How does a small helical protein grip a surface that is part greasy and part charged? The site we are considering, on an Lcl C-terminal domain-containing protein from Campylobacterales, presents aromatic rings on its strands, with acids, lysines and hydrophobic side chains in the surrounding loops. A binder has to cover the nonpolar parts without stranding the polar ones.

The target sequence is: MKLLVFLLIASSLFASSFERNHRLNVVVDKKNHLMWQDDISVIKVKKTHEQVPIYCQNLRHAGFSNWRVPNIEEYKLIVDKKNELNYINRAFKYNVPDGYWANKAHWRTLWYYADYMHFISGTAYFDSRHKKKYIRCVRDIK

Our starting design, an 85-residue minibinder, is: MLSKKELKKQLEAVVGIGRYLYEEYGLKAAKEIRKLMKVMIPLLGMIGTKKAKAIYRWVKKKLDENDDDSFLEILNVVEDYIKDN

Every structure and binding effect here is inferred by computation, not observed in an experiment. The binder meets the target with helices 3 and 4. Each trial mutates the best binder so far, which we call the parent sequence, and is compared with it.

## Trial 1: Glu12Lys and Trp58Tyr

Glu12, in helix 1, has no steady target contact. Trp58, in helix 3, lies against the target's Asp98, His118 and Ile120 and hydrogen-bonds to Asp98.

Computed binding goes up, and both mutations enter the parent sequence. Tyr58 covers the same residues but hydrogen-bonds to His118, while Lys12 stays out of contact. The binder's Val77 leaves the target's Tyr125. A smaller ring with a hydroxyl may suit this half-polar patch, though we cannot separate the two mutations.

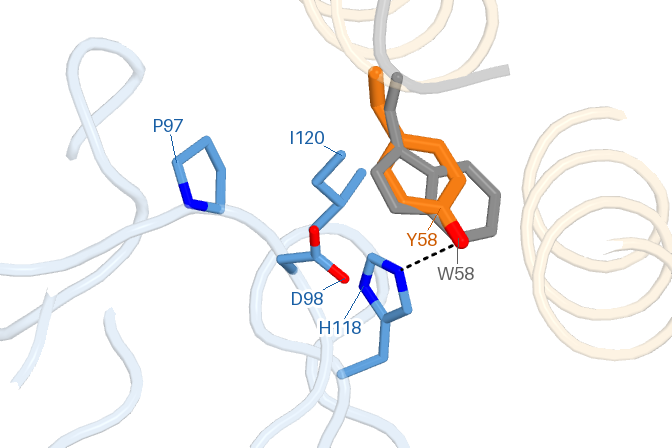
Trp58Tyr beside the target's Pro97, Asp98, His118 and Ile120, with the old side chain gray, the new one orange and target residues blue. Each close-up shows one of several predicted models, with close polar atoms joined by dashes; the description keeps to bonds found in a majority of the models.

## Trial 2: Lys62Tyr

Lys62, in helix 3, forms a salt bridge with the target's Asp98 but also sits near the like-charged Lys46.

Computed binding falls sharply, and the variant cannot be placed on the target with confidence. Removing the positive charge probably costs more at Asp98 than it saves near Lys46, and the ring may also fit poorly.

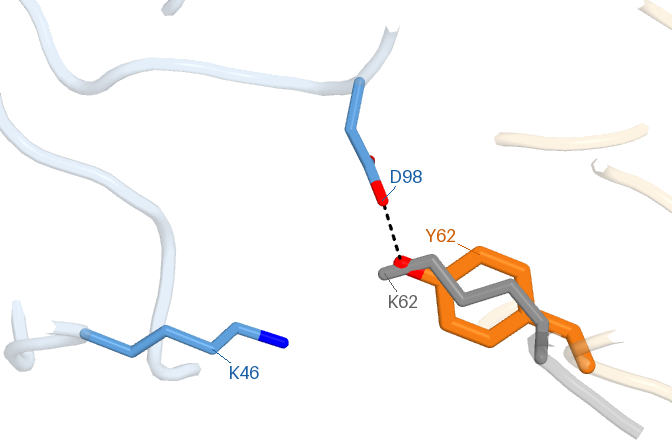
Lys62Tyr with the target's Lys46 and Asp98.

## Trial 3: Tyr58Trp and Asp80His

Tyr58 hydrogen-bonds to the target's His118. Asp80, in helix 4, rests on the target's Tyr125 and hydrogen-bonds to it.

The pair brings a large drop in computed binding. Trp58 returns its hydrogen bond to Asp98, His80 keeps the Tyr125 bond and also touches Thr123, and the binder's Val77 regains Tyr125. These reasonable-looking contacts do not explain the loss.

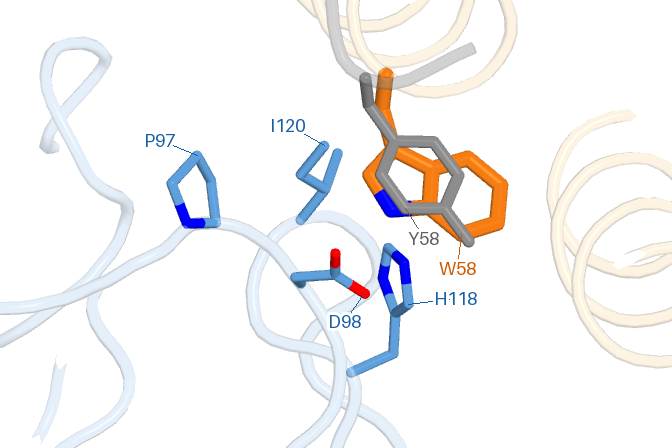
Tyr58Trp among the target's Pro97, Asp98, His118 and Ile120.

## Trial 4: Asn76Ser

Asn76, in helix 4, lies against the ring of the target's Tyr125.

Computed binding goes far down, leaving no dependable model of the complex. Serine is still polar but shorter, so it may fill the space beside that ring less well.

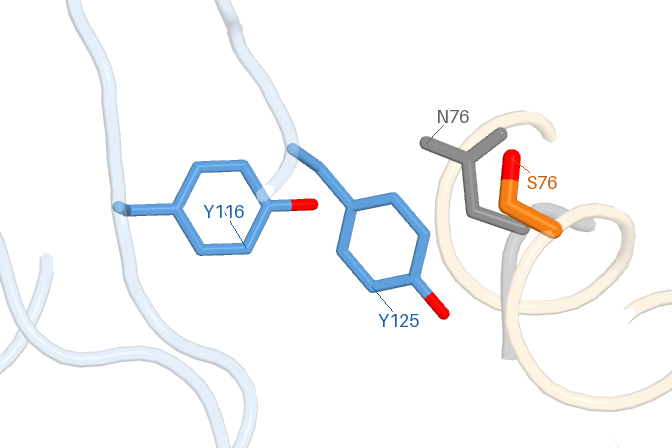
Asn76Ser next to the target's Tyr116 and Tyr125.

## Trial 5: Glu73Leu, Val77Asn and Asp80Ser

All three sit in helix 4. Glu73 pairs with the target's Lys133 and leans on Tyr116 and His118, close to the acidic Asp98 and Asp127. Val77 touches His118, and Asp80 bonds to Tyr125.

Down goes computed binding, by a wide margin, and the binder's placement becomes uncertain. Two charges vanish and a nonpolar contact turns polar; any of these could contribute.

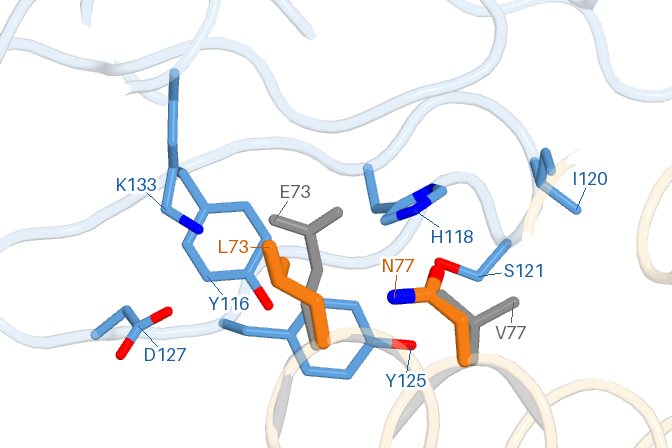
Glu73Leu and Val77Asn overlaid on the parent's pose, with target residues including Tyr116, His118, Tyr125 and Lys133.

## Trial 6: Lys50Ala, Lys61Met and Val77Asn

In helix 3, Lys50 and Lys61 form salt bridges with the target's Glu84 and Asp98, respectively. Val77 rests on the target's His118.

Computed binding drops steeply, with no reliable pose. Neither alanine nor methionine can pair with an acid, but Val77Asn is present again, so we cannot assign the blame.

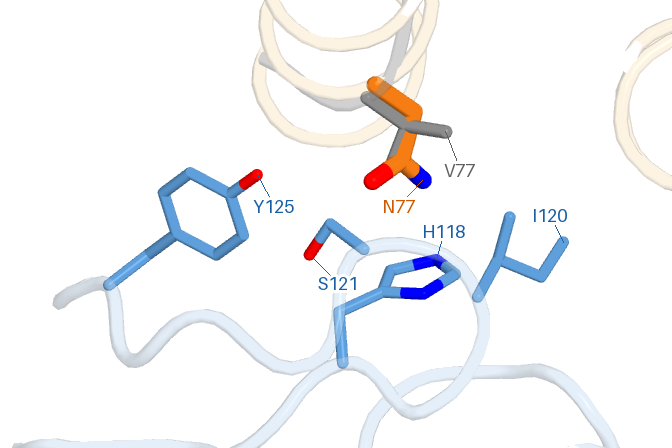
Val77Asn overlaid on the parent's pose, near the target's His118, Ile120, Ser121 and Tyr125.

## Trial 7: Arg57Lys, Tyr58Trp and Glu73Asp

Arg57, in helix 3, has no lasting target contact. Tyr58 bonds to the target's His118, and Glu73 lies across Tyr116 and His118 while pairing with Lys133.

The result is much lower computed binding. Lys57 finds no partner, Trp58 bonds to Asp98, and the binder's Lys61 loses its bridge to that acid. Asp73 retains Lys133 and hydrogen-bonds to Tyr116, but no longer covers His118. Both returns to tryptophan have now fared badly, which casts suspicion on it without isolating it.

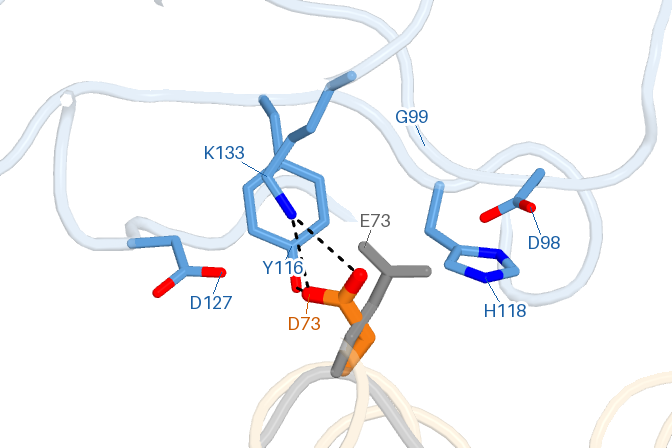
Glu73Asp with the target's Asp98, Tyr116, His118, Asp127 and Lys133.

## Trial 8: Ala54Met, Asp69Asn and Asp80Glu

Ala54, in helix 3, sits against the target's Tyr87. Asp69, in helix 4, touches the target's Lys131 and makes a backbone hydrogen bond with it. Asp80 bonds to Tyr125.

Computed binding falls a long way, and no trustworthy pose emerges. Methionine might crowd Tyr87, although the lost charge near Lys131 and the longer acid at 80 are also candidates.

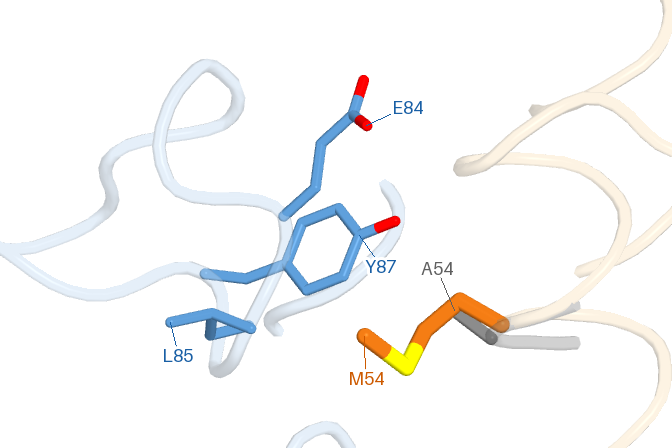
Ala54Met beside the target's Glu84, Leu85 and Tyr87.

## Trial 9: Glu73Leu

Here Glu73 changes alone. It pairs with the target's Lys133 and contacts Tyr116 and His118, with Asp98 and Asp127 nearby.

This is enough to send computed binding far down and leave the pose unresolved. Leucine could cover rings, but it cannot answer the charge of Lys133. That pairing appears to outweigh repulsion from the neighboring acids, though trial 7 shows that keeping it is no guarantee.

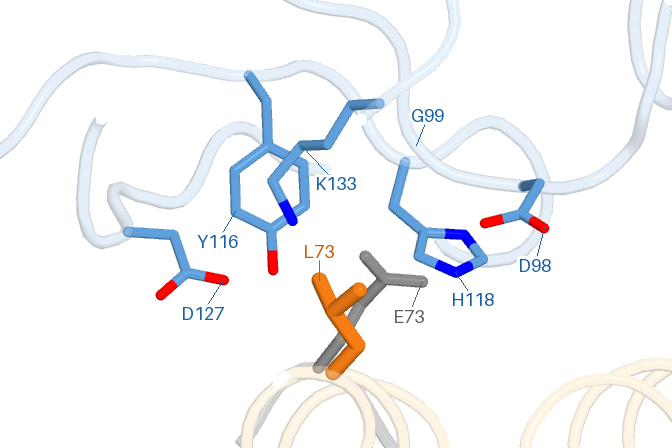
Glu73Leu overlaid on the parent's pose, among target residues including Asp98, Tyr116, His118, Asp127 and Lys133.

## Trial 10: Gly18Ala, Lys51Arg and Lys61Arg

Gly18, in helix 1, has no steady contact. Lys51, in helix 3, lies on the target's Tyr87 and Ile120 and bonds to the Ile120 backbone. Lys61 pairs with Asp98.

Computed binding goes up, and all three carry forward. Arg51 hydrogen-bonds to the target's Tyr87 and the backbones of Glu84 and Ile120. Arg61 keeps the salt bridge and adds a bond to the Pro97 backbone, while the binder's Tyr58 eases off Asp98. Arginine's branched tip can donate hydrogen bonds in several directions, which plausibly suits these loops. Ala18 makes no contact but may steady its helix, so credit remains shared.

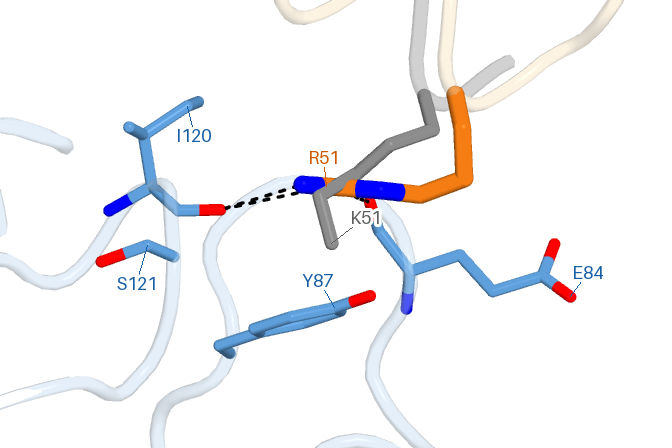
Lys51Arg with the target's Glu84, Tyr87, Ile120 and Ser121.

## Trial 11: Lys50Ile

Lys50 forms a salt bridge with the target's Glu84.

Computed binding holds about level, and the parent sequence stays. Ile50 rests against Glu84, and the binder's Lys62 settles onto Asp98. Either this bridge is worth little or the new packing compensates for it.

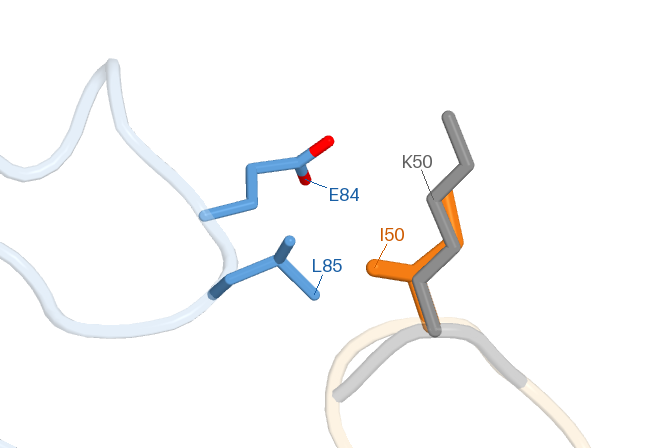
Lys50Ile near the target's Glu84 and Leu85.

## Trial 12: Asp84Asn

The binder's Asp84, near the end of helix 4, has no steady contact with the target.

We see computed binding go up, so Asn84 is kept. It makes no contact either. Elsewhere, Lys62 closes onto the target's Asp98, and Asp80 leaves Tyr125 for Ser121. Removing a negative charge near the helix's C-terminus may stabilize it, but the contacts offer no direct explanation.

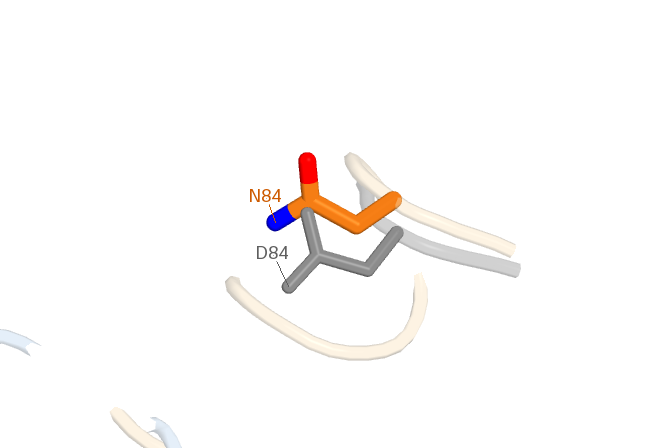
Asp84Asn, with no target residue close enough to be drawn.

## Trial 13: Asn76Ser

In the current parent sequence, Asn76 hydrogen-bonds to the target's Tyr116, rests on Tyr125 and shares a backbone hydrogen bond with it.

Computed binding goes down, though less drastically than in trial 4. Ser76 still touches Tyr125 but makes neither bond, probably for lack of reach. The binder's Glu73 gains contacts with Gly99 and His118, and Asp80 with Thr123, apparently without making up the loss.

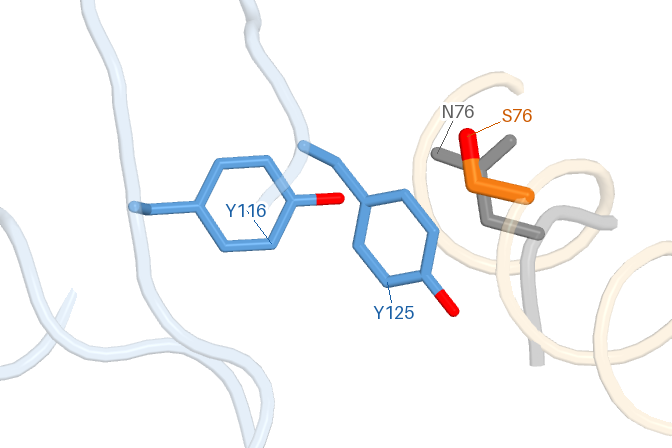
Asn76Ser beside the target's Tyr116 and Tyr125.

## Trial 14: Ile55Val

Ile55, in helix 3, only grazes the target's Ile120.

With the smaller side chain, computed binding goes up, and Val55 joins the parent sequence. Its own contact remains marginal, but its neighbors shift: Arg57 bonds to the target's Tyr87, Tyr58 regains Asp98, and Val77 meets Ile120 as Arg51 stops leaning on it. Trimming one carbon may let the helices seat more comfortably.

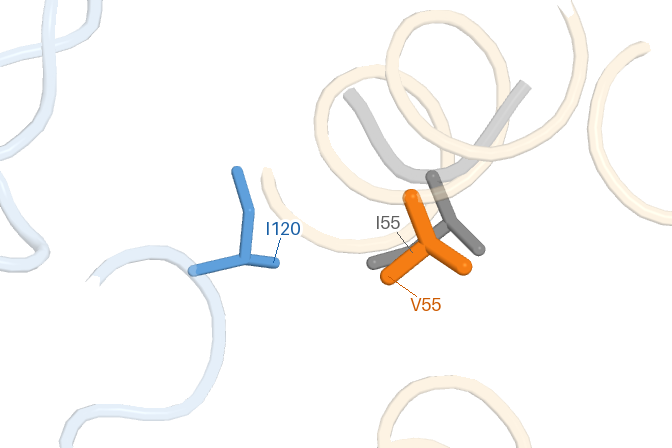
Ile55Val with the target's Ile120.

## Trial 15: Arg57Glu

Arg57 now hydrogen-bonds to the target's Tyr87.

Reversing the charge leaves computed binding essentially unchanged, and we keep arginine. Glu57 has no steady partner. The bond therefore seems dispensable, and is unlikely to explain the previous gain by itself.

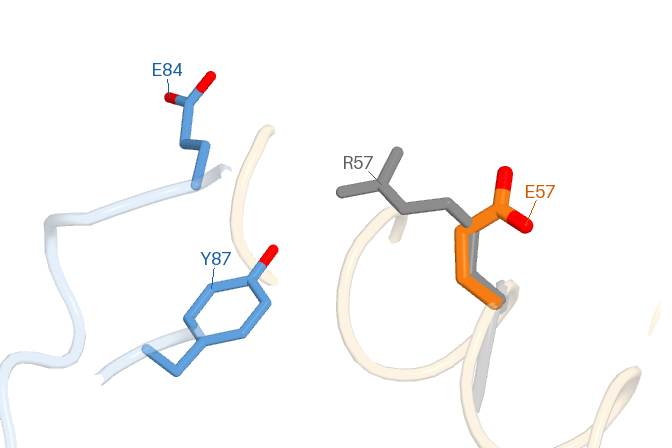
Arg57Glu near the target's Glu84 and Tyr87.

## Trial 16: Asn76Met

Asn76 links the target's Tyr116 and Tyr125 through hydrogen bonds while lying against the latter.

Computed binding takes a large step down. Met76 touches Tyr125 but loses both bonds. In helix 3, Arg51 replaces Arg57 as the partner of Tyr87, and Tyr58 lifts off Asp98. With a shorter polar residue and a longer nonpolar one both faring worse, this position seems to need asparagine's combination of size and hydrogen bonding.

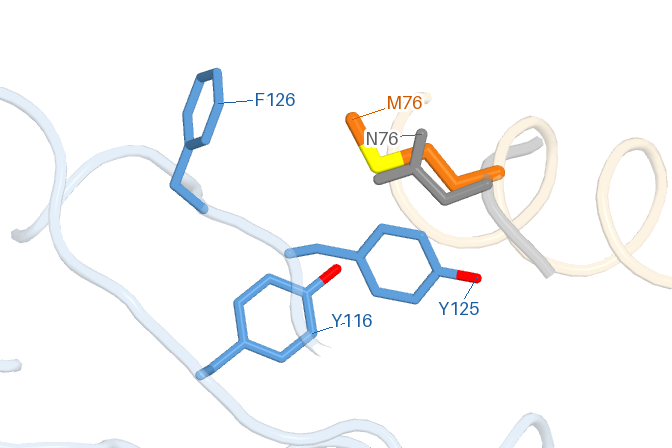
Asn76Met with the target's Tyr116, Tyr125 and Phe126.

## Trial 17: Arg61His

Arg61 pairs with the target's Asp98 and bonds to the backbone of Pro97.

Computed binding goes down. His61 holds no steady contact, and the binder's Arg57 lets go of Tyr87. Histidine is shorter and mostly uncharged at neutral pH, so it probably offers this loop neither the reach nor the charge of arginine.

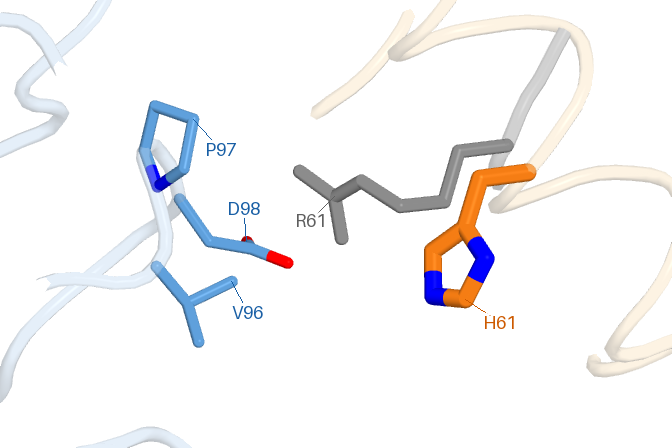
Arg61His beside the target's Val96, Pro97 and Asp98.

## What this target wants

The best design comes from trial 14 and carries Glu12Lys, Gly18Ala, Lys51Arg, Ile55Val, Trp58Tyr, Lys61Arg and Asp84Asn. Its computed binding is far above that of the start, and its interface is predicted with confidence.

Its sequence is: MLSKKELKKQLKAVVGIARYLYEEYGLKAAKEIRKLMKVMIPLLGMIGTKRAKAVYRYVKRKLDENDDDSFLEILNVVEDYIKNN

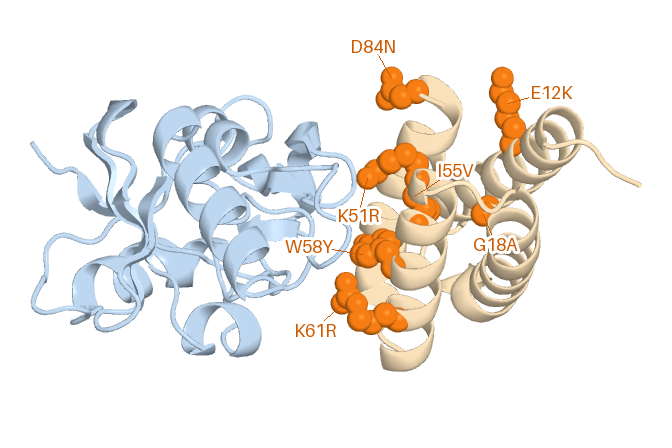
The whole final complex, with the target pale blue, the binder pale orange and side chains that differ from the start as orange spheres.

On helix 3, the predictions favor long, positive side chains at 61 and 62, facing the target's Asp98, and a compact valine at 55. They also lean toward tyrosine at 58, over His118 and Ile120, and arginine at 51, bonding to loop backbone, although neither was changed alone. Positions 50 and 57 look tolerant, and neutral asparagine is preferred to aspartate at the binder's position 84.

On helix 4, they favor glutamate at 73, opposite the target's Lys133, and asparagine at 76, against Tyr116 and Tyr125. The binder's Ala54, Asp69, Val77 and Asp80 also line the interface; they were replaced only in combinations that fared badly, so keeping them is the cautious choice.

The predictions argue against removing the charge at 61, 62 or 73, against shortening Asn76 or making it nonpolar, and, less certainly, against tryptophan at 58. Although the site is rich in aromatic rings, the modelled binding depends on meeting its charges and hydrogen-bonding groups with side chains of the right length.